Scientist: The site on this short-chain dehydrogenase mixes aromatic rings, charged side chains and exposed loop backbone. How does a minibinder cover the greasy parts while satisfying the polar groups it takes away from water?

The target is: MAKHEFGIMTDAPQSGKRYDEYEPRKYDCISVDDDYVEGIAEKLGFIDFYWHTLSIKEKGLAYYGISLIPPCSLKAFIDVIDDIPELYELKGLLEKALSQNKWVIHYGL

The starting binder is: SLRELLEKLEALEGFSKAEVGRLLDEFFEEMKAAGKLNFSDVTEIAQVLLKKFGNNPQNRKDIMELMVRLSSKVKAAQ

Folding the sequences together gives this model.
Amino acid sequence: MAKHEFGIMTDAPQSGKRYDEYEPRKYDCISVDDDYVEGIAEKLGFIDFYWHTLSIKEKGLAYYGISLIPPCSLKAFIDVIDDIPELYELKGLLEKALSQNKWVIHYGL
Amino acid sequence: SLRELLEKLEALEGFSKAEVGRLLDEFFEEMKAAGKLNFSDVTEIAQVLLKKFGNNPQNRKDIMELMVRLSSKVKAAQ
């Protein structure tokens, strides 16, 4: 069963640092089944994320990698999933990160 | 190496799930043996495959299956 993982980053990503290790426990990540992320992936395609480094800004999640989600993108993400009950836990995590002005790390498939 | 794999993938004339799967398996074993497994490589491989072959829906589905397998092995090895 394929899953995505999302966690709140205690500290903002560092310029010049590359995020390419699988460390979901470091960020107390929640798991989200790919079925639900797949259903919203295109809707995220207008939102700015960073793939592995702050030097690589892309639209949408790094589906097979690591995404760094800036606080300024969290509201748009929350709006995409606002009415999807199966994503309630993810929505709560994003809302918490937004309220704390913190980044979210995403581990794709 | 990642560069060698990407060159082979770019040189393919058409998509074959079996051939791509074999190339990814060989790459994984090479990088595991070298202690160089990382997710940046997984991201780049997916980008190349989807850009070259992903306009075809069946290829996109097969690429997803192959990439999930590769990613799962990388996660398990870390």

Colleague: We can compare variants, each against its parent, the best design so far. Structures and binding outcomes alike are computed by a model, with nothing measured. Changes always refer to the binder, and the residues they contact belong to the target.

Scientist: Take S40N+T43V, in helix 3. S40 hydrogen-bonds to R18 and H52, while T43 rests against W51 and H52 and bonds to H52 and the Y64 backbone. What happens?

Colleague: The design is predicted to bind worse. It has no reliable placement, so its contacts are unknown. Losing the hydroxyls may matter, but the changes cannot be separated.

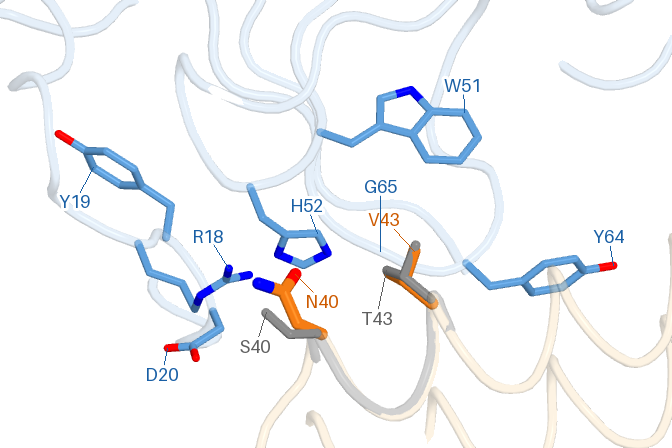
S40N+T43V overlaid on the parent's pose near target R18, W51, H52 and Y64, with old side chains gray, new ones orange and target residues blue. Only one of the repeated predictions is pictured each time, with dashes for its possible hydrogen bonds; the description keeps to bonds found in a majority of the models.

Scientist: What about M64K, in helix 4? The methionine only grazes target D34, Y64 and L109.

Colleague: Predicted affinity increases greatly, and this becomes the parent. K64 forms salt bridges with target D34 and E38 and a hydrogen bond to Y63. Its positive charge probably complements an acidic patch that methionine leaves unused.

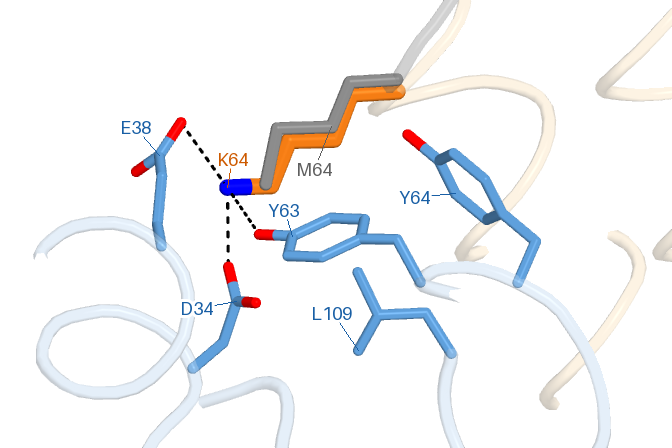
M64K beside target D34, E38 and Y63.

Scientist: And S71M, further along helix 4? In this parent, S71 leans on L109.

Colleague: That is predicted to be neutral and is not kept. Methionine also lies against L109, and contacts gained and lost elsewhere may cancel out.

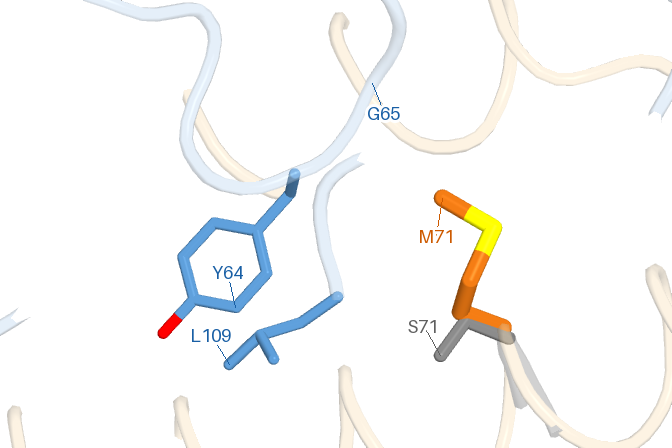
S71M beside target Y64, G65 and L109.

Scientist: How does V42D+K64V fare? V42, in helix 3, skims target Y64 and L109, and K64 holds the acidic patch.

Colleague: The modelled interaction gets much weaker. D42 stays peripheral, while V64 only brushes target Y64. Losing the salt bridges is a likely cause, though the aspartate may contribute.

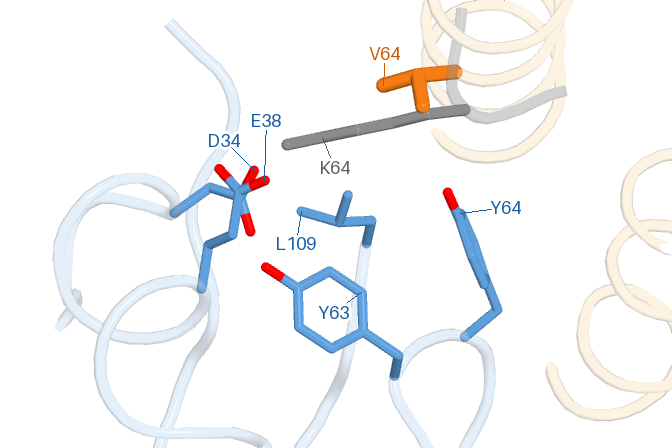
K64V beside target D34, E38 and Y64.

Scientist: Consider F39Y+V68M. F39, in helix 3, pairs backbones with D20 and sits against G65, I66 and L109. V68, in helix 4, touches A2.

Colleague: This is a better predicted binder, and both changes join K64 in the parent. Y39 keeps the backbone pairing and adds hydrogen bonds to the backbone of G108 and L109, at the end of the target chain. M68 reaches both A2 and L109. Tyrosine plausibly suits a pocket edged with polar backbone, though methionine's reach may help too.

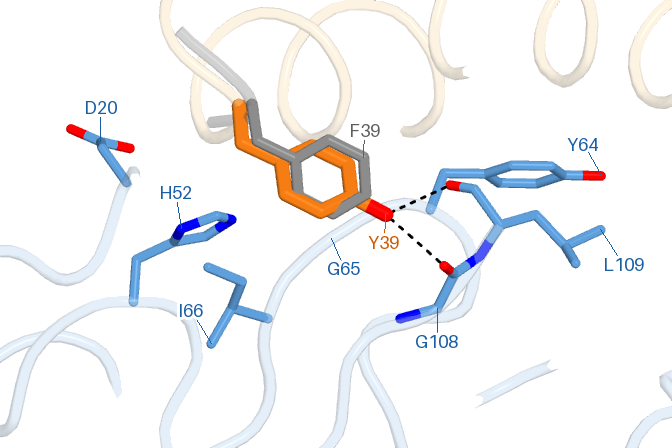
F39Y among target D20, I66, G108 and L109.

Scientist: What does S40H do? S40 now hydrogen-bonds to D20 and nestles against H52.

Colleague: It is predicted to be strongly deleterious. H40 bonds to R18 and touches R18, D20 and H52, but the bonds to D20 disappear, and binder N38 and Y39 lose packing. The ring seems too bulky for this spot.

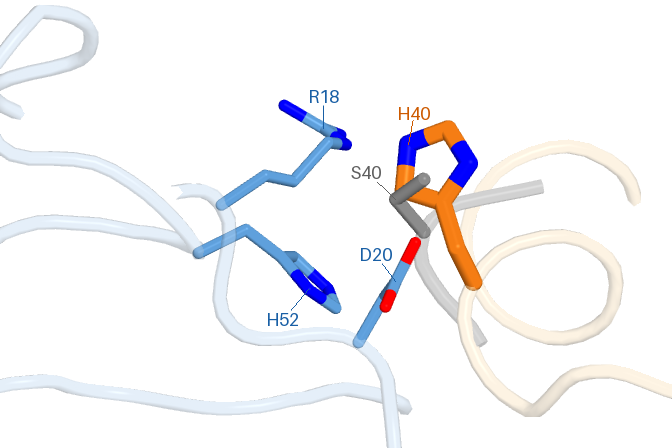
S40H beside target R18, D20 and H52.

Scientist: And Y39K+T43S? Y39 fills its pocket, and T43 contacts W51, H52 and the Y64 backbone.

Colleague: Predicted affinity decreases sharply. K39 still bonds to target backbone at D20, Y64 and L109, but S43 hardly engages anything. Losing the aromatic ring and threonine's methyl group probably loosens the fit, in unknown shares.

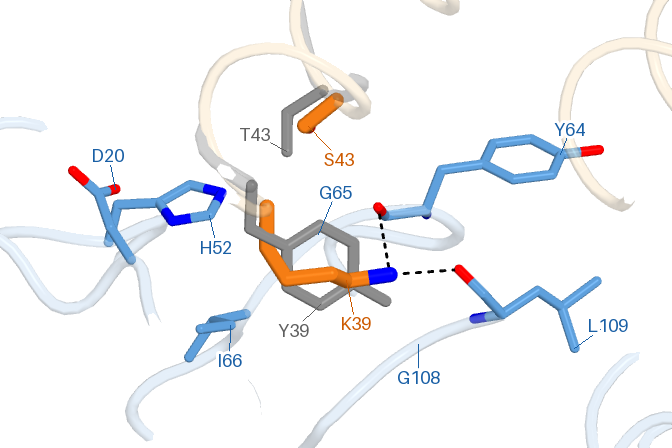
Y39K+T43S near target D20, H52, Y64 and L109.

Scientist: What of K64Y+S71W? K64 pairs with D34 and E38, and S71 now hydrogen-bonds to the L109 backbone.

Colleague: The design is predicted to bind far worse, with no trustworthy pose to inspect. I would suspect both the missing charge and the added bulk.

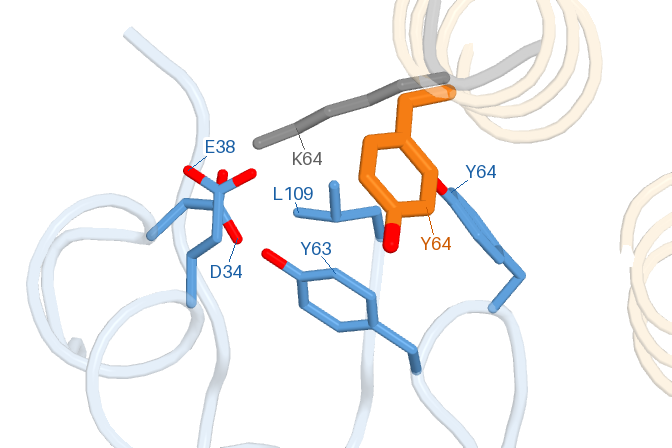
K64Y overlaid on the parent's pose near target D34 and E38.

Scientist: Suppose those same residues, with the same contacts, change by K64T+S71M.

Colleague: That is a much poorer predicted binder. T64 hydrogen-bonds to target Y64, M71 lies against Y64 and L109, and binder Y39 loses its bonds to D20 and L109. Since S71M alone is neutral in an earlier parent, the lost salt bridges are the likelier cause.

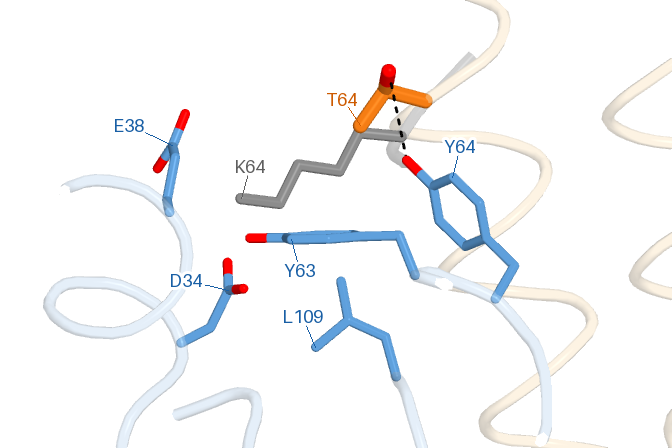
K64T beside target D34, E38 and Y64.

Scientist: How about A18E+T43M? Binder A18, in helix 2, has no lasting contact, while T43 sits against W51 and H52, bonding to H52 and the Y64 backbone.

Colleague: The modelled interaction gets far weaker. E18 stays out of the interface. M43 keeps the packing and pairs backbones with Y64 but loses the H52 bond, and binder Q47 leaves W51. That points toward position 43, without isolating it.

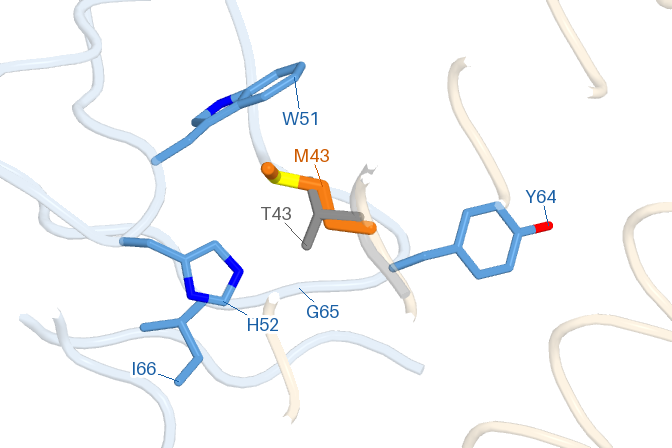
T43M beside target W51, H52 and Y64.

Scientist: And S71I alone, where serine bonds to the L109 backbone?

Colleague: Predicted affinity decreases greatly. Isoleucine gives up that bond and presses against target Y64 and L109. Methionine also lacks a hydroxyl yet is tolerated in an earlier parent, so isoleucine's rigid branching may be the trouble, or the bond may matter more in this parent.

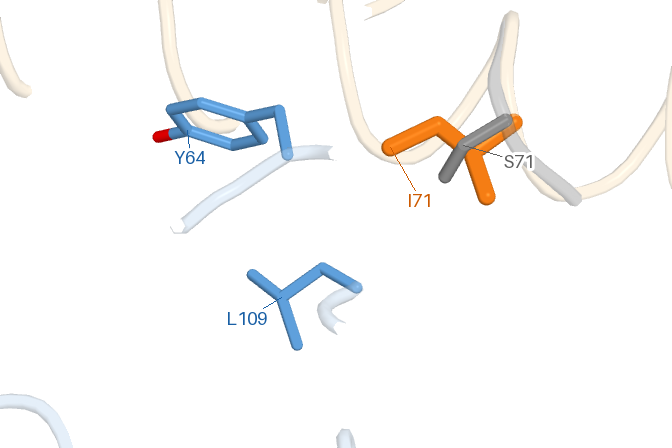
S71I beside target Y64 and L109.

Scientist: What happens with S40R+K64W? S40 contacts D20 and H52, and K64 bridges to D34 and E38.

Colleague: The pair is predicted to be highly deleterious, and no dependable placement emerges. Arginine may crowd the serine's spot, while tryptophan cannot supply lysine's charge.

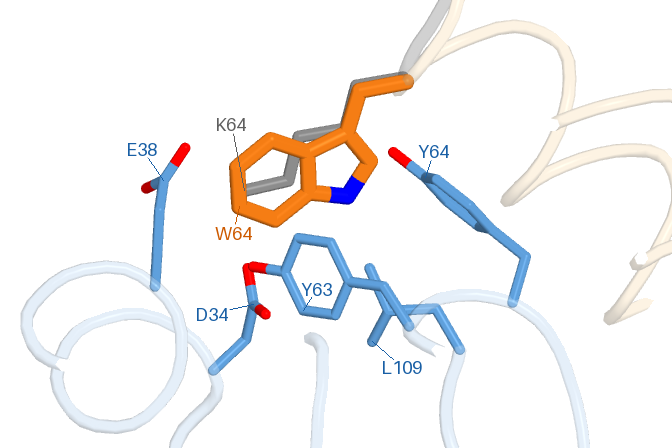
K64W overlaid on the parent's pose near target D34 and E38.

Scientist: Take Y39Q+L50S. Y39 bonds to the G108 and L109 backbone, while L50, in helix 3, just grazes target Y64.

Colleague: It is predicted to bind worse. Q39 retains D20 and I66 but loses the bonds to the chain end, and S50 makes no consistent contact. Glutamine probably fills the pocket less well, though both changes could count.

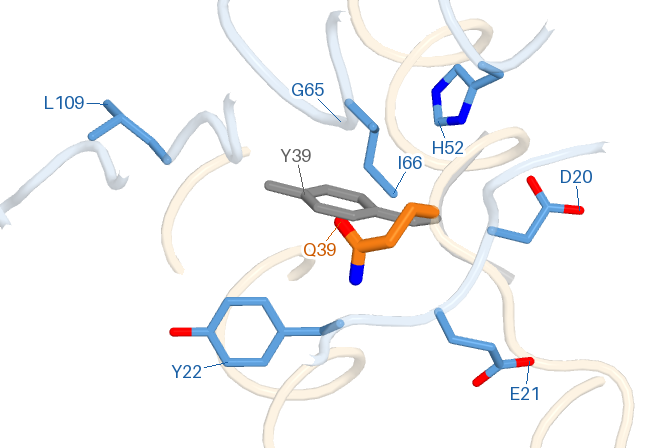
Y39Q among target D20, I66 and L109.

Scientist: And S40T+Q47R? S40 bonds to D20 through backbone and side chain, and Q47, in helix 3, rests on W51.

Colleague: The modelled interaction gets weaker. T40 bonds to D20 and H52 but loses its backbone bond, and R47 no longer settles on W51. Either loss could be responsible.

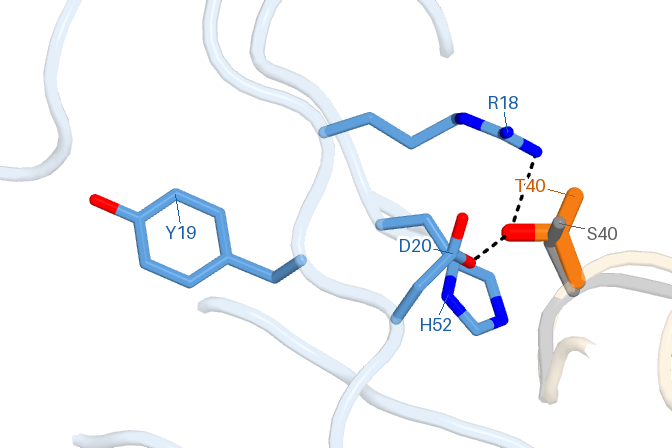
S40T beside target D20 and H52.

Scientist: What about Y39R+A46Y? Y39 spans from D20 to the chain end, and A46, in helix 3, lies against target Y64.

Colleague: This is a far poorer predicted binder. R39 bonds to D20 and the Y64 backbone but gives up I66, G108 and L109. Y46 touches Y63 and Y64, while binder S40 and T43 lose contacts. The new side chains may shift helix 3 out of its fit.

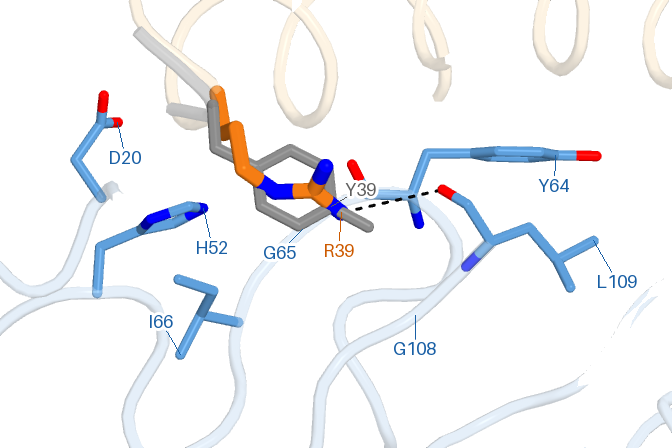
Y39R among target D20, Y64, I66 and G108.

Scientist: How does N38K+L50F fare? N38, in the loop before helix 3, touches D20, and L50 only skims target Y64.

Colleague: It is predicted to be beneficial, and both changes enter the parent. F50 now lies against Y64, and binder Y39 shifts toward target Y22 and Y107. K38 still touches D20, though it approaches the like charge of R18. Aromatic packing or attraction to D20 could explain the gain, and neither is isolated.

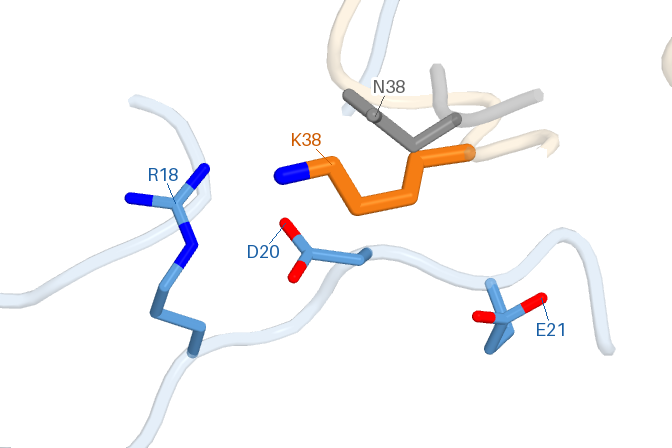
N38K beside target R18, D20 and E21.

Scientist: And V42D alone? V42 now sits against target Y64.

Colleague: Predicted affinity decreases. Aspartate scarcely reaches Y64, and binder Q47 loses W51. A carboxylate is probably a poor replacement for hydrocarbon beside that ring.

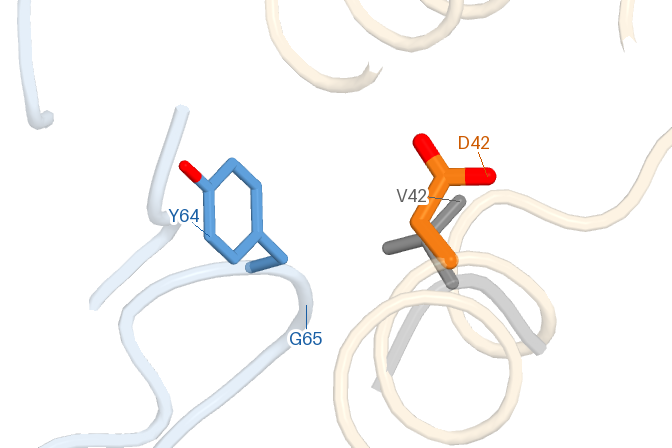
V42D beside target Y64 and G65.

Scientist: Consider A46G+K75R. A46 touches Y64, while K75, in helix 4, lies along Y22 and bonds to the G108 backbone.

Colleague: The design is predicted to bind much worse. G46 loses Y64, R75 keeps Y22 but not the G108 bond, and binder Y39 rearranges. Glycine may also destabilize the helix, so the blame could be shared.

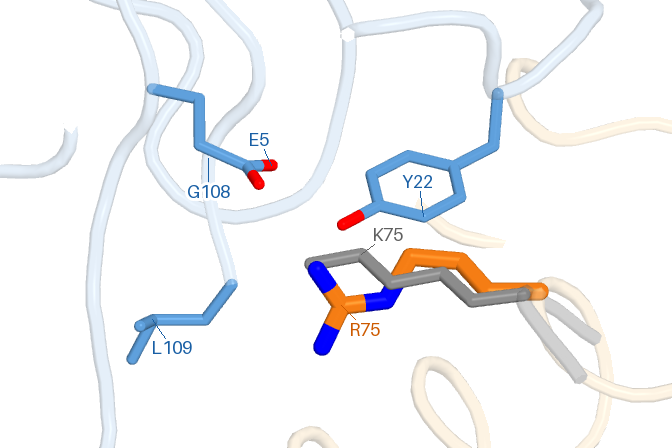
K75R beside target Y22 and G108.

Scientist: What of Y39Q+M68V? Y39 contacts Y22, G65, I66, Y107 and the chain end, and M68 touches A2 and L109.

Colleague: The pair is predicted to be deleterious. Q39 holds only D20 and I66, and V68 only L109. Both designs containing Y39Q fall behind, which suggests a preference for tyrosine, although each carries another change.

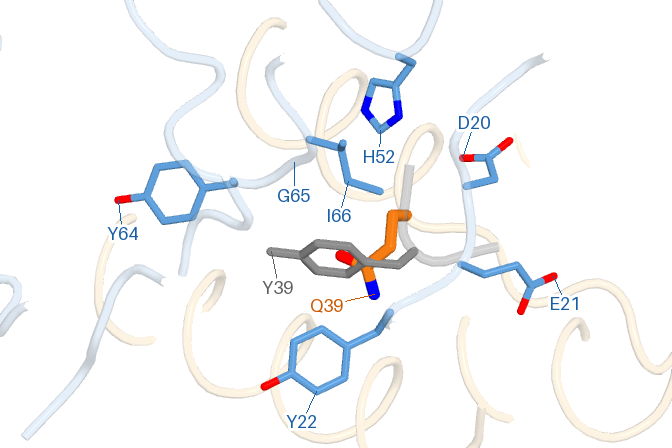
Y39Q among target D20, Y22 and I66.

Scientist: Which design is best overall?

Colleague: The one carrying N38K+F39Y+L50F+M64K+V68M. It is predicted to bind far better than the start, with a confidently modelled interface.

Its sequence is: SLRELLEKLEALEGFSKAEVGRLLDEFFEEMKAAGKLKYSDVTEIAQVLFKKFGNNPQNRKDIKELMMRLSSKVKAAQ

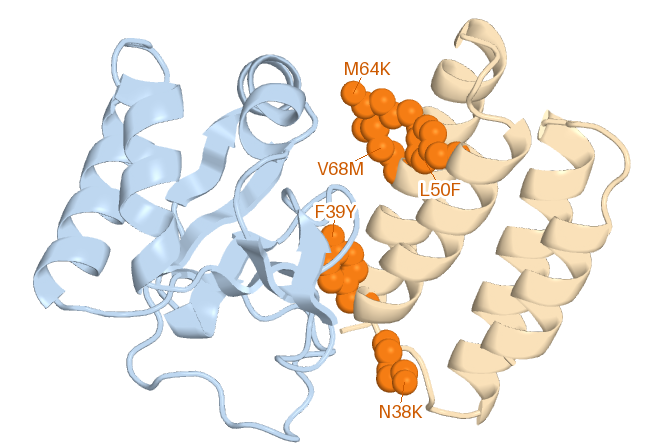
The whole final complex, with the target pale blue, the binder pale orange and side chains that differ from the start as orange spheres.

Scientist: So what does this target want from a binder?

Colleague: The predictions most clearly favor lysine at binder position 64, facing target D34 and E38. They also favor tyrosine at 39, combining packing with bonds to target backbone, and small hydroxyl side chains in close quarters: S40 by D20, T43 by W51 and H52, and S71 by L109. Around target Y64 they favor nonpolar binder residues, namely V42, A46 and F50. Binder K38, Q47, M68 and K75 complete the preferred set, though evidence for these, as for positions 39, 43, 46 and 50, comes only from paired changes.

The predictions argue against removing the charge at 64, enlarging 40, or placing isoleucine at 71 or aspartate at 42. Extra packing seldom appears to repay the loss of a well-placed polar contact.